Side-chain replacements in a minibinder against a chalcone isomerase domain protein

The binder covers a patch where two strands of the target are joined by a short loop of two isoleucines. Valines flank this hydrophobic turn, and around it lie basic and acidic side chains from the strands and from neighbouring loops and helices. The target is a chalcone isomerase domain-containing protein from Burkholderiales, and the sequence here may be a single domain of it.

Target sequence: MERDMTSKPTPARKTARHLILATLLTAALPGWSAVDIKGAHFNDTYQLANQSLLLNGAGVRVKIIVDVYAAGLYVPHKEHDATALLGQPGAKSLQIVLLRDLTGEDFADAMVKGFRKNNSDNDIAKFQPKIDELHSLMLGFGTVKKGTTIRIDHAPGAGTRVLVEGVQKGSDLAGEDFYNALLRIWLGGSPVDSELKEALLGGK

Starting minibinder, 74 residues: ELPAFLRAFTEEEYESIRVQVLEGFEIEDEDAQKARFRAIGRSLGLSEDQFEELFEHVLEQFRRMGIYIHIPYG

Predicted structure:
């Protein structure tokens, strides 16, 4: 009495495969939403230096009543407190999308002014060569058109990188302490824009 | 060509708007300055986008009049 023991796929296997595909198509993780603001798009995550960074917040720099740029801040862990955010070691990325044309002089002047307003005299003296190098780097931007993306990244072990449309400008500026001092332009006690600071810290 | 709402203002109205804008530029506190300009736009019944267009037009009027206003960015 020979009975053929051929194993046929059961209908449950086909149903399970179909259900798995349907489940994956409908499963969205809450809080992984990208942010769109003033026509600028910020993904909810960003890969830098083998780390997956999270969008901490995004907002608009407004001068008087004019939208100047949108900015998004990416960090290893979301923080609402500037000191706690700046105290995180590792990669960070500030991503800027211009909402109007600016010049390298606009960037360079704002950087020096904001750095001096938000850091001690001792730190300013300590970082002066890097401030000068970054100032010269920014002066070399020329005219930067509306819609241009600029990234100010901290690459652990290498330092501060400035990228315009994904192209690094100048050399790495060493020191995590320098990157954090630079970020105080947006997150310090005298931020460039109070509403933008609140938004970058995950506020509304 | 100017949007129709900008052409609808009289010269007397533009003179008043220019005075208010110049007074707003004298405010040193940036948050107070933003609030003042937002109030100007509301008093004219303009949306934020419309008031931005008016503001840019008024800056162009100043330039034509030989009045240079530097707005520092960053």
């Amino acid at each position: 009495m020979e009975r053929d023991m051929t194993s046929k796929p059961t209908p449950a296997r086909k149903t399970a495969r179909h259900l798995i595909l349907a489940t994956l198509l409908t499963a969205a993780l809450p809080g992984w939403s990208a942010v769109d603001i003033k026509g600028a798009h910020f993904n909810d995550t960003y890969q830098l230096a083998n780390q997956s960074l999270l969008l901490n917040g995004a907002g608009v720099r407004v001068k008087i009543i004019v939208d100047v740029y949108a900015a998004g801040l990416y960090v290893p862990h979301k923080e609402h407190d500037a000191t706690a955010l700046l105290g995180q070691p590792g990669a960070k990325s500030l991503q800027i999308v211009l909402l109007r044309d600016l010049t390298g002089e606009d960037f360079a002047d704002a950087m020096v002014k904001g750095f001096r307003k938000n850091n001690s005299d001792n730190d300013i003296a300590k970082f002066q060569p890097k401030i000068d190098e970054l100032h010269s780097l920014m002066l070399g931007f020329g005219t930067v058109k509306k819609g241009t993306t600029i990234r100010i990244d901290h690459a652990p072990g290498a330092g501060t990188r400035v990228l315009v449309e994904g192209v690094q400008k100048g050399s790495d500026l060493a020191g995590e302490d320098f990157y954090n001092a630079l970020l105080r332009i947006w997150l310090g006690g005298s931020p460039v824009d109070s509403e933008l600071k609140e938004a970058l810290l995950g506020g509304k | 060509e100017l949007p129709a709402f900008l052409r609808a203002f009289t010269e007397e109205e533009y003179e008043s708007i220019r005075v208010q804008v110049l007074e707003g530029f004298e405010i040193e506190d940036e948050d107070a300055q933003k609030a003042r300009f937002r109030a100007i736009g509301r008093s004219l019944g303009l949306s934020e986008d419309q008031f931005e267009e008016l503001f840019e037009h008024v800056l162009e009027q100043f330039r034509r009049m030989g009045i240079y206003i530097h707005i520092p960015y960053g």

The binder meets this surface with its second, third and fourth helices and its C-terminal loop. All the structures, and all verdicts on whether binding gains, suffers or holds, come from computation rather than measurement. Each step makes one or more replacements in the parent sequence, meaning the best binder up to that point, and is compared with it.

Step 1. E52M, in helix 4, is predicted to leave the stability of the complex about the same. The glutamate rests against target I65 and sits near the like charge of target D67. Methionine removes that charge and touches both I65 and V66 of the target. This looks like a sensible trade, but it brings no clear gain, and the parent sequence keeps E52.

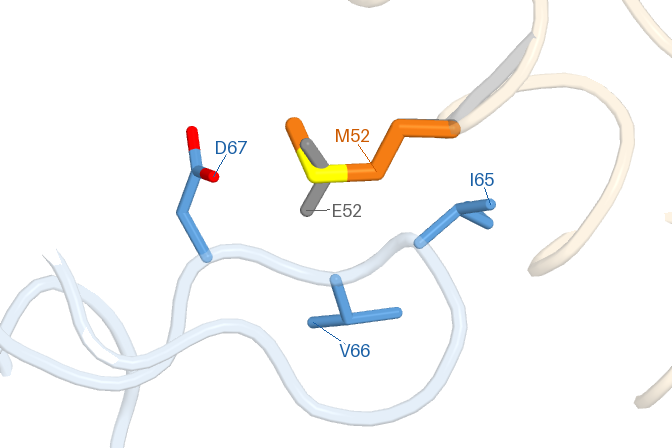
E52M beside target I65, V66 and D67, with the old binder laid onto the new pose, the old side chain gray, the new one orange and the target residues blue. The close-ups each come from a single predicted structure, whose polar contacts are dashed; the text follows the consensus of the predictions, so the two can differ.

Step 2. F51M, one position earlier in helix 4, is predicted to stabilize the complex. Both side chains lie against target I65, so the contacts alone do not explain the difference. Possibly the flexible methionine fits around the branched isoleucine more easily than a rigid ring does. M51 is carried forward.

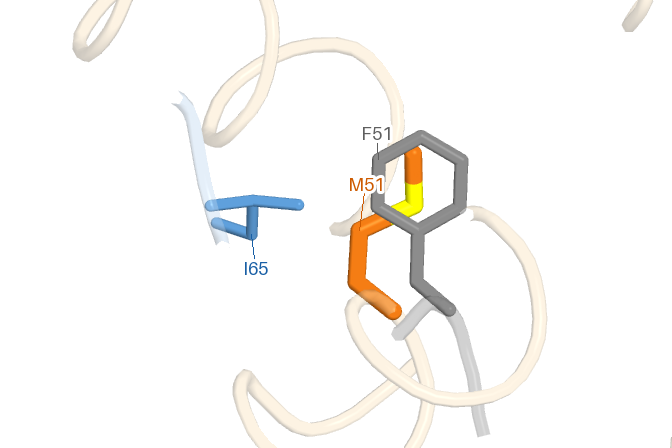
F51M next to target I65.

Step 3. E30W+E52S+F55L is predicted to destabilize the complex severely. In the parent sequence, E30 of helix 3 forms salt bridges with target R61 and K63, E52 now touches target V66 and hydrogen-bonds to the backbone of target D67, and F55 of helix 4 covers target I64, I65 and V66. The variant cannot be placed reliably on the target, so its contacts are unknown. Removing the charge at 30 and shrinking two side chains at the turn could each be costly, and none of the three replacements is kept.

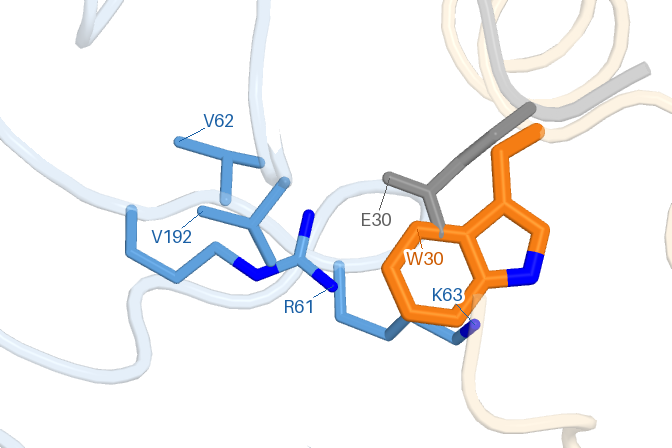
E30W near target R61, V62, K63 and V192, with the variant laid onto the earlier design's pose.

Step 4. For R38A+D49P+E52N, the prediction is a large destabilization. Binder R38 in helix 3 pairs with target E195, and binder D49 in helix 4 pairs with target K38, although it also lies near target D67. Alanine and proline cannot make those salt bridges, proline may distort the helix, and asparagine may be too short for the backbone hydrogen bond of E52. These remain inferences, since the variant has no dependable binding geometry. The parent sequence stands.

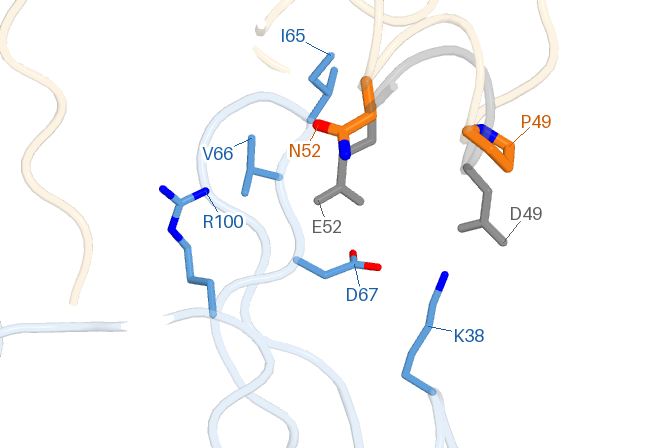
E52N and D49P with target K38, I65, V66, D67 and R100.

Step 5. E15A+E52Q is predicted to stabilize the complex. Position 15, in helix 2, makes no lasting contact with the target as either residue. Q52 retains the contact with target V66 and the hydrogen bond to the backbone of target D67, while shedding the negative charge beside that aspartate. Elsewhere, binder E56 loses its salt bridge to target R100. Relief of repulsion could explain the gain, but so could alanine's preference for helices, and the pair is carried forward together.

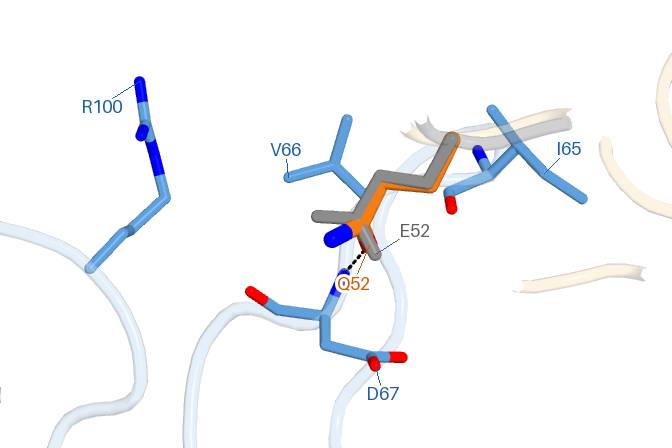
E52Q with target I65, V66, D67 and R100.

Step 6. With Q52L+F55W, the complex is predicted to be less stable. Leucine cannot hydrogen-bond through its side chain to the target D67 backbone, and it only grazes target I65 and V66. Tryptophan still covers target I64, I65 and V66, but the binder shifts, separating its D49 from target K38 and D67, and its I71 from target I64. The larger ring, the missing hydrogen bond or both may cause that movement. Neither replacement is retained.

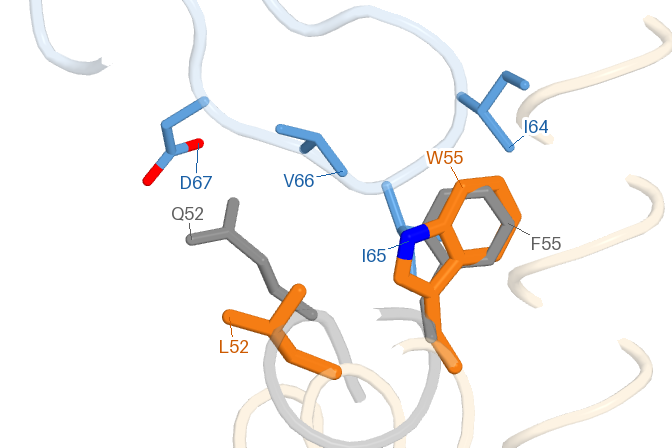
F55W and Q52L against target I64, I65, V66 and D67.

Step 7. E30D+I71L+Y73W is predicted to destabilize the complex. D30 preserves the salt bridges to target R61 and K63. In the binder's terminal loop, W73 keeps the tyrosine's contacts with target K63, V66 and R100 and adds target L102. However, L71 holds only target I64, where isoleucine also reaches target K63, and binder P72 leaves that lysine too. Binder D31 also comes near the like charge of target D193. Looser packing on the lysine may contribute, though the replacements cannot be separated, and all are dropped.

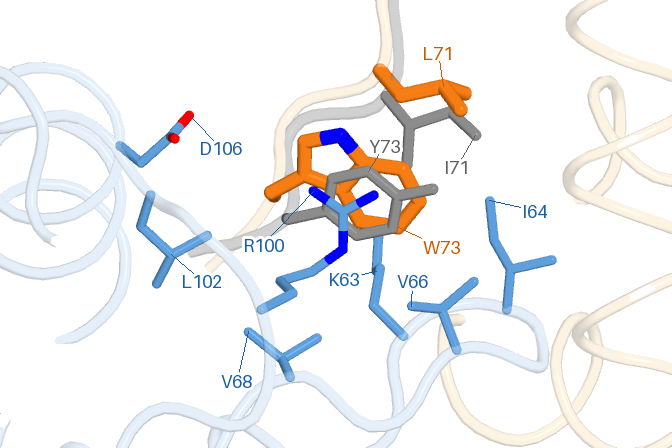
Y73W and I71L among target K63, I64, V66, V68, R100, L102 and D106.

Step 8. F55I, on its own, is predicted to destabilize the complex greatly. Phenylalanine spans target I64, I65 and V66, whereas isoleucine makes only a glancing contact with target I65. New packing between binder E30 and target K63 does not make up for it. Hydrophobic character alone seems insufficient here, and the reach and broad face of the ring probably matter for covering the turn. F55 stays.

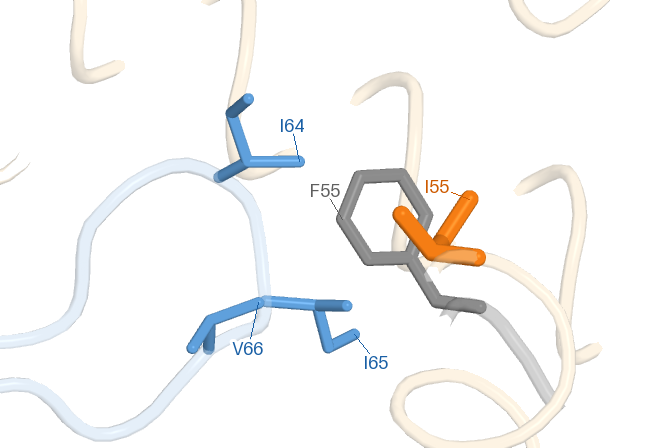
F55I facing target I64, I65 and V66.

Step 9. R38Y+F55L+G74H brings a large predicted loss of stability. It removes the salt bridge from binder R38 to target E195, takes the ring off the hydrophobic turn, and adds a side chain to the terminal glycine, whose backbone hydrogen-bonds to target R61. No trustworthy arrangement of the two proteins emerges. Step 8 makes the loss of F55 a reasonable suspect, without clearing the other two replacements. The parent sequence is unchanged.

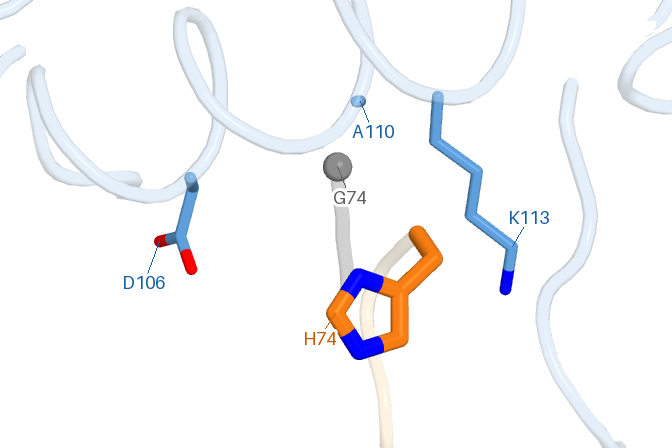
G74H near target D106, A110 and K113, with the variant laid onto the earlier design's pose.

Step 10. F25L, in helix 2, is predicted to stabilize the complex. The phenylalanine sits against target I64, while the leucine only brushes it, so direct contact does not account for the gain. One possibility is that a smaller side chain lets the surrounding binder residues settle more comfortably around the turn. L25 joins the parent sequence.

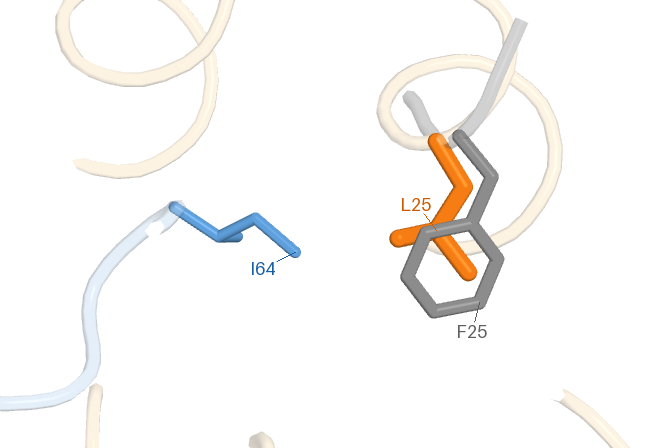
F25L beside target I64.

Step 11. E48N+Q52E+P72E yields a complex predicted to be more stable. In helix 4, N48 rests on target I65, which the glutamate scarcely reaches. E52 keeps target V66 and the hydrogen bond to the target D67 backbone and adds target I65, though the like charges are neighbours again. In the loop, E72 exchanges the proline's contact with target K63 for a salt bridge to target K113, on a helix. Binder L25 also closes onto target I64. Better packing and the new ion pair may both help, and all three replacements are carried forward.

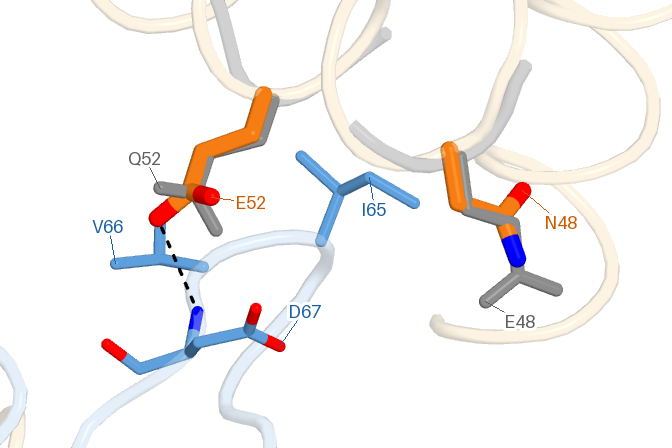
Q52E and E48N with target I65, V66 and D67.

Step 12. D31L+E56K+E72K makes no appreciable difference to predicted stability. Position 31, in helix 3, trades a hydrogen bond with target S194 for packing against target E195. K56 gives up the glutamate's salt bridge to target R100 and just skims target V66, while K72 switches partners from target K113 to target D109. The target thus offers either charge a partner near position 72. Gains and losses may cancel, or each may be small, and the parent sequence stays as it is.

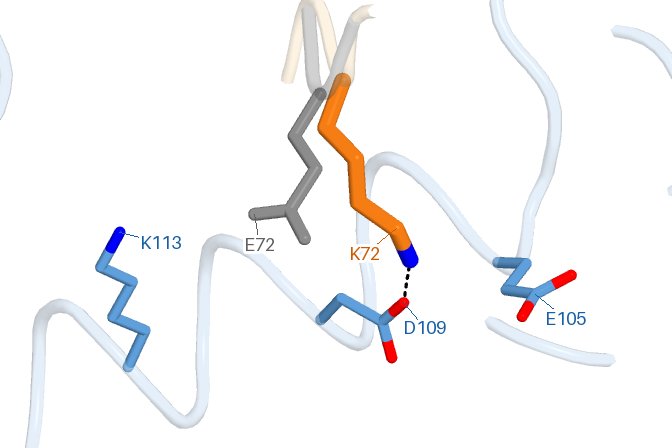
E72K near target E105, D109 and K113.

Step 13. I71D is predicted to destabilize the complex. The isoleucine lies against target K63 and I64, but aspartate finds no persistent partner, even with that lysine in the vicinity. Binder L25 also loses its contact with target I64. This part of the loop appears to need nonpolar surface, which can cover both an isoleucine and the aliphatic stem of a lysine. I71 is retained.

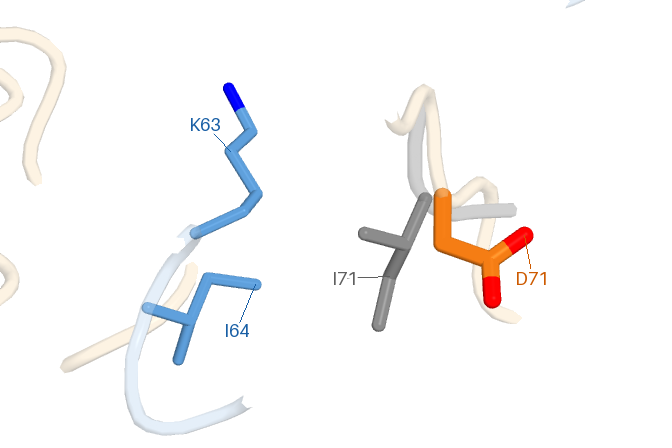
I71D beside target K63 and I64.

Step 14. K34N+Y73E is predicted to destabilize the complex sharply. Binder K34, in helix 3, does two jobs, lying along target V62 and I64 while its charge pairs with target D193 and E195. Asparagine hydrogen-bonds to the backbone of target V62 and I64 and still touches the latter, but both salt bridges are gone. E73 pairs with target R100 and meets target L102 and D106, abandoning the tyrosine's contacts with target K63 and V66. Binder L25 comes off target I64 as well. The new polar contacts seem a poor exchange, and neither replacement is kept.

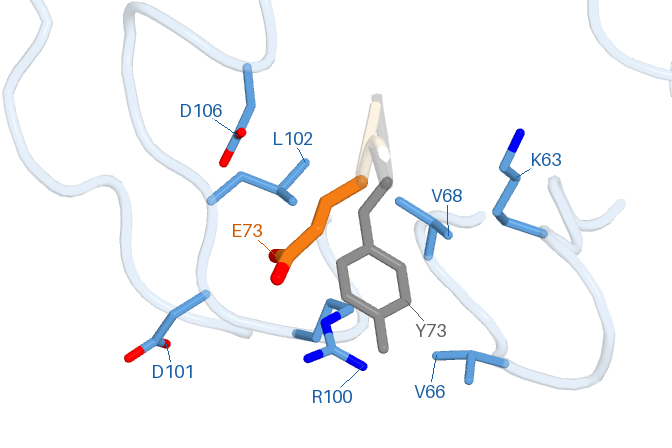
Y73E among target K63, V66, V68, R100, D101, L102 and D106.

Step 15. E52Q alone is predicted to be essentially neutral. Glutamine makes the same contacts with target I65 and V66 and the same hydrogen bond to the target D67 backbone. The like-charge pairing disappears, as does the contact between binder L25 and target I64. The negative charge at 52 therefore seems to cost little in this background, which cautions against crediting step 5 to glutamine alone. The parent sequence keeps E52.

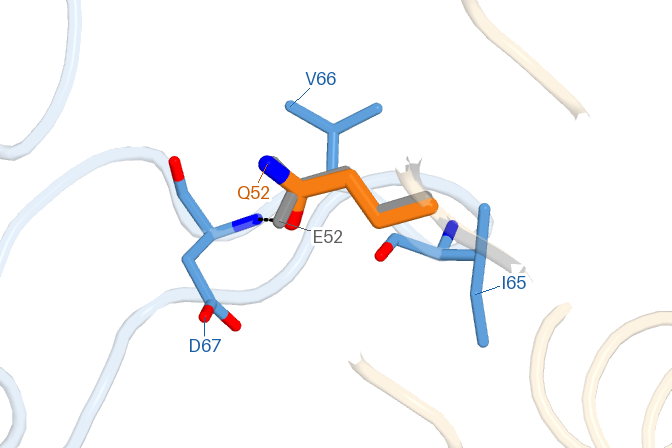
E52Q with target I65, V66 and D67.

Step 16. N48S+E52R lowers the predicted stability of the complex. Serine hardly reaches target I65. Arginine forms a salt bridge with target D67, but it approaches the positive target K38 and gives up both the backbone hydrogen bond and the packing on target I65 and V66. Binder D49 moves away from target D67, and binder E56 loses target R100. Pairing with the aspartate apparently does not repay these combined losses, so the variant is set aside.

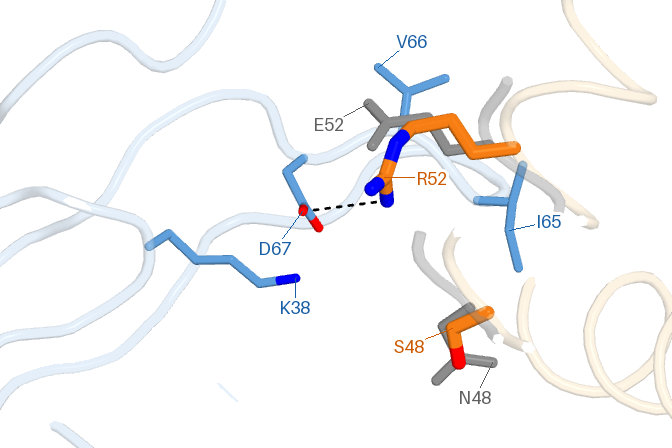
E52R and N48S with target K38, I65, V66 and D67.

Step 17. D31N+Y73D is predicted to destabilize the complex. N31 preserves the hydrogen bond to target S194. D73 gains a salt bridge with target R100 and touches target L102, but it leaves target K63 and V66 and sits near the like charge of target D106. Binder L25 again parts from target I64. The resemblance to step 14 points toward loss of the tyrosine, although position 73 is never changed alone. Neither replacement is adopted.

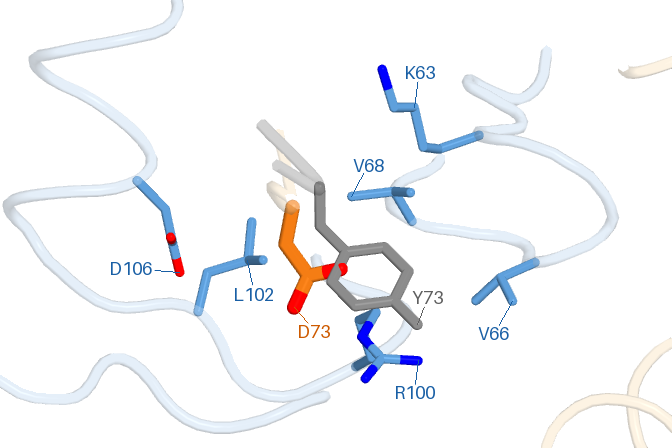
Y73D among target K63, V66, V68, R100, L102 and D106.

The best design of the series is the parent sequence established at step 11. It differs from the start by E15A+F25L+E48N+F51M+P72E, with position 52 back at glutamate. Its interface is modelled with confidence, and its complex is predicted to be far more stable than the starting one.

Final sequence: ELPAFLRAFTEEEYASIRVQVLEGLEIEDEDAQKARFRAIGRSLGLSNDQMEELFEHVLEQFRRMGIYIHIEYG

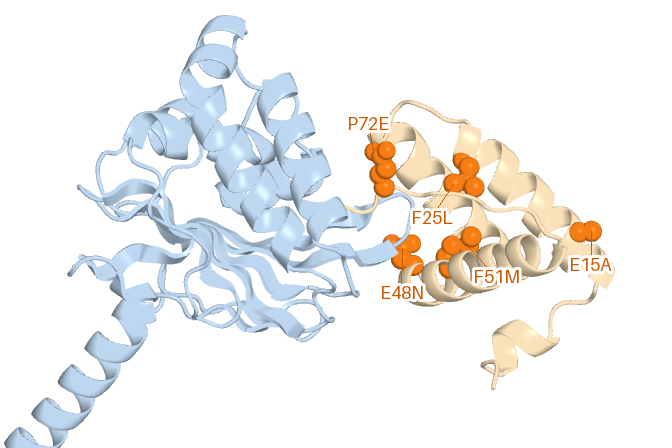
The whole final complex, with the target pale blue, the binder pale orange and the side chains that differ from the start shown as orange spheres.

What the predictions favor on this target is a closely fitted cover for its I64, I65 and V66. Phenylalanine at binder position 55 spans all three and has the clearest support. Around it sit binder F37, which is never varied, and a nonpolar I71. Leucine at 25 and methionine at 51 each do better than phenylalanine, so more bulk is not automatically useful. Binder N48 adds contact at the edge of the turn, and position 52 accepts glutamate, glutamine or methionine, all of similar reach.

Around that centre, the favored designs match the target's charges: binder E30 with target R61 and K63, binder K34 with target D193 and E195, binder R38 with target E195, and binder D49 with target K38. They also keep a tyrosine at 73 across target K63, V66 and R100. Evidence for these positions comes from combined replacements, as does the apparent tolerance at binder positions 31, 56 and 72. The predictions argue against a smaller aliphatic residue at 55, an aspartate at 71, stripping the salt bridges from helix 3, and gaining a new ion pair at the expense of packing on the hydrophobic turn and its flanking strands.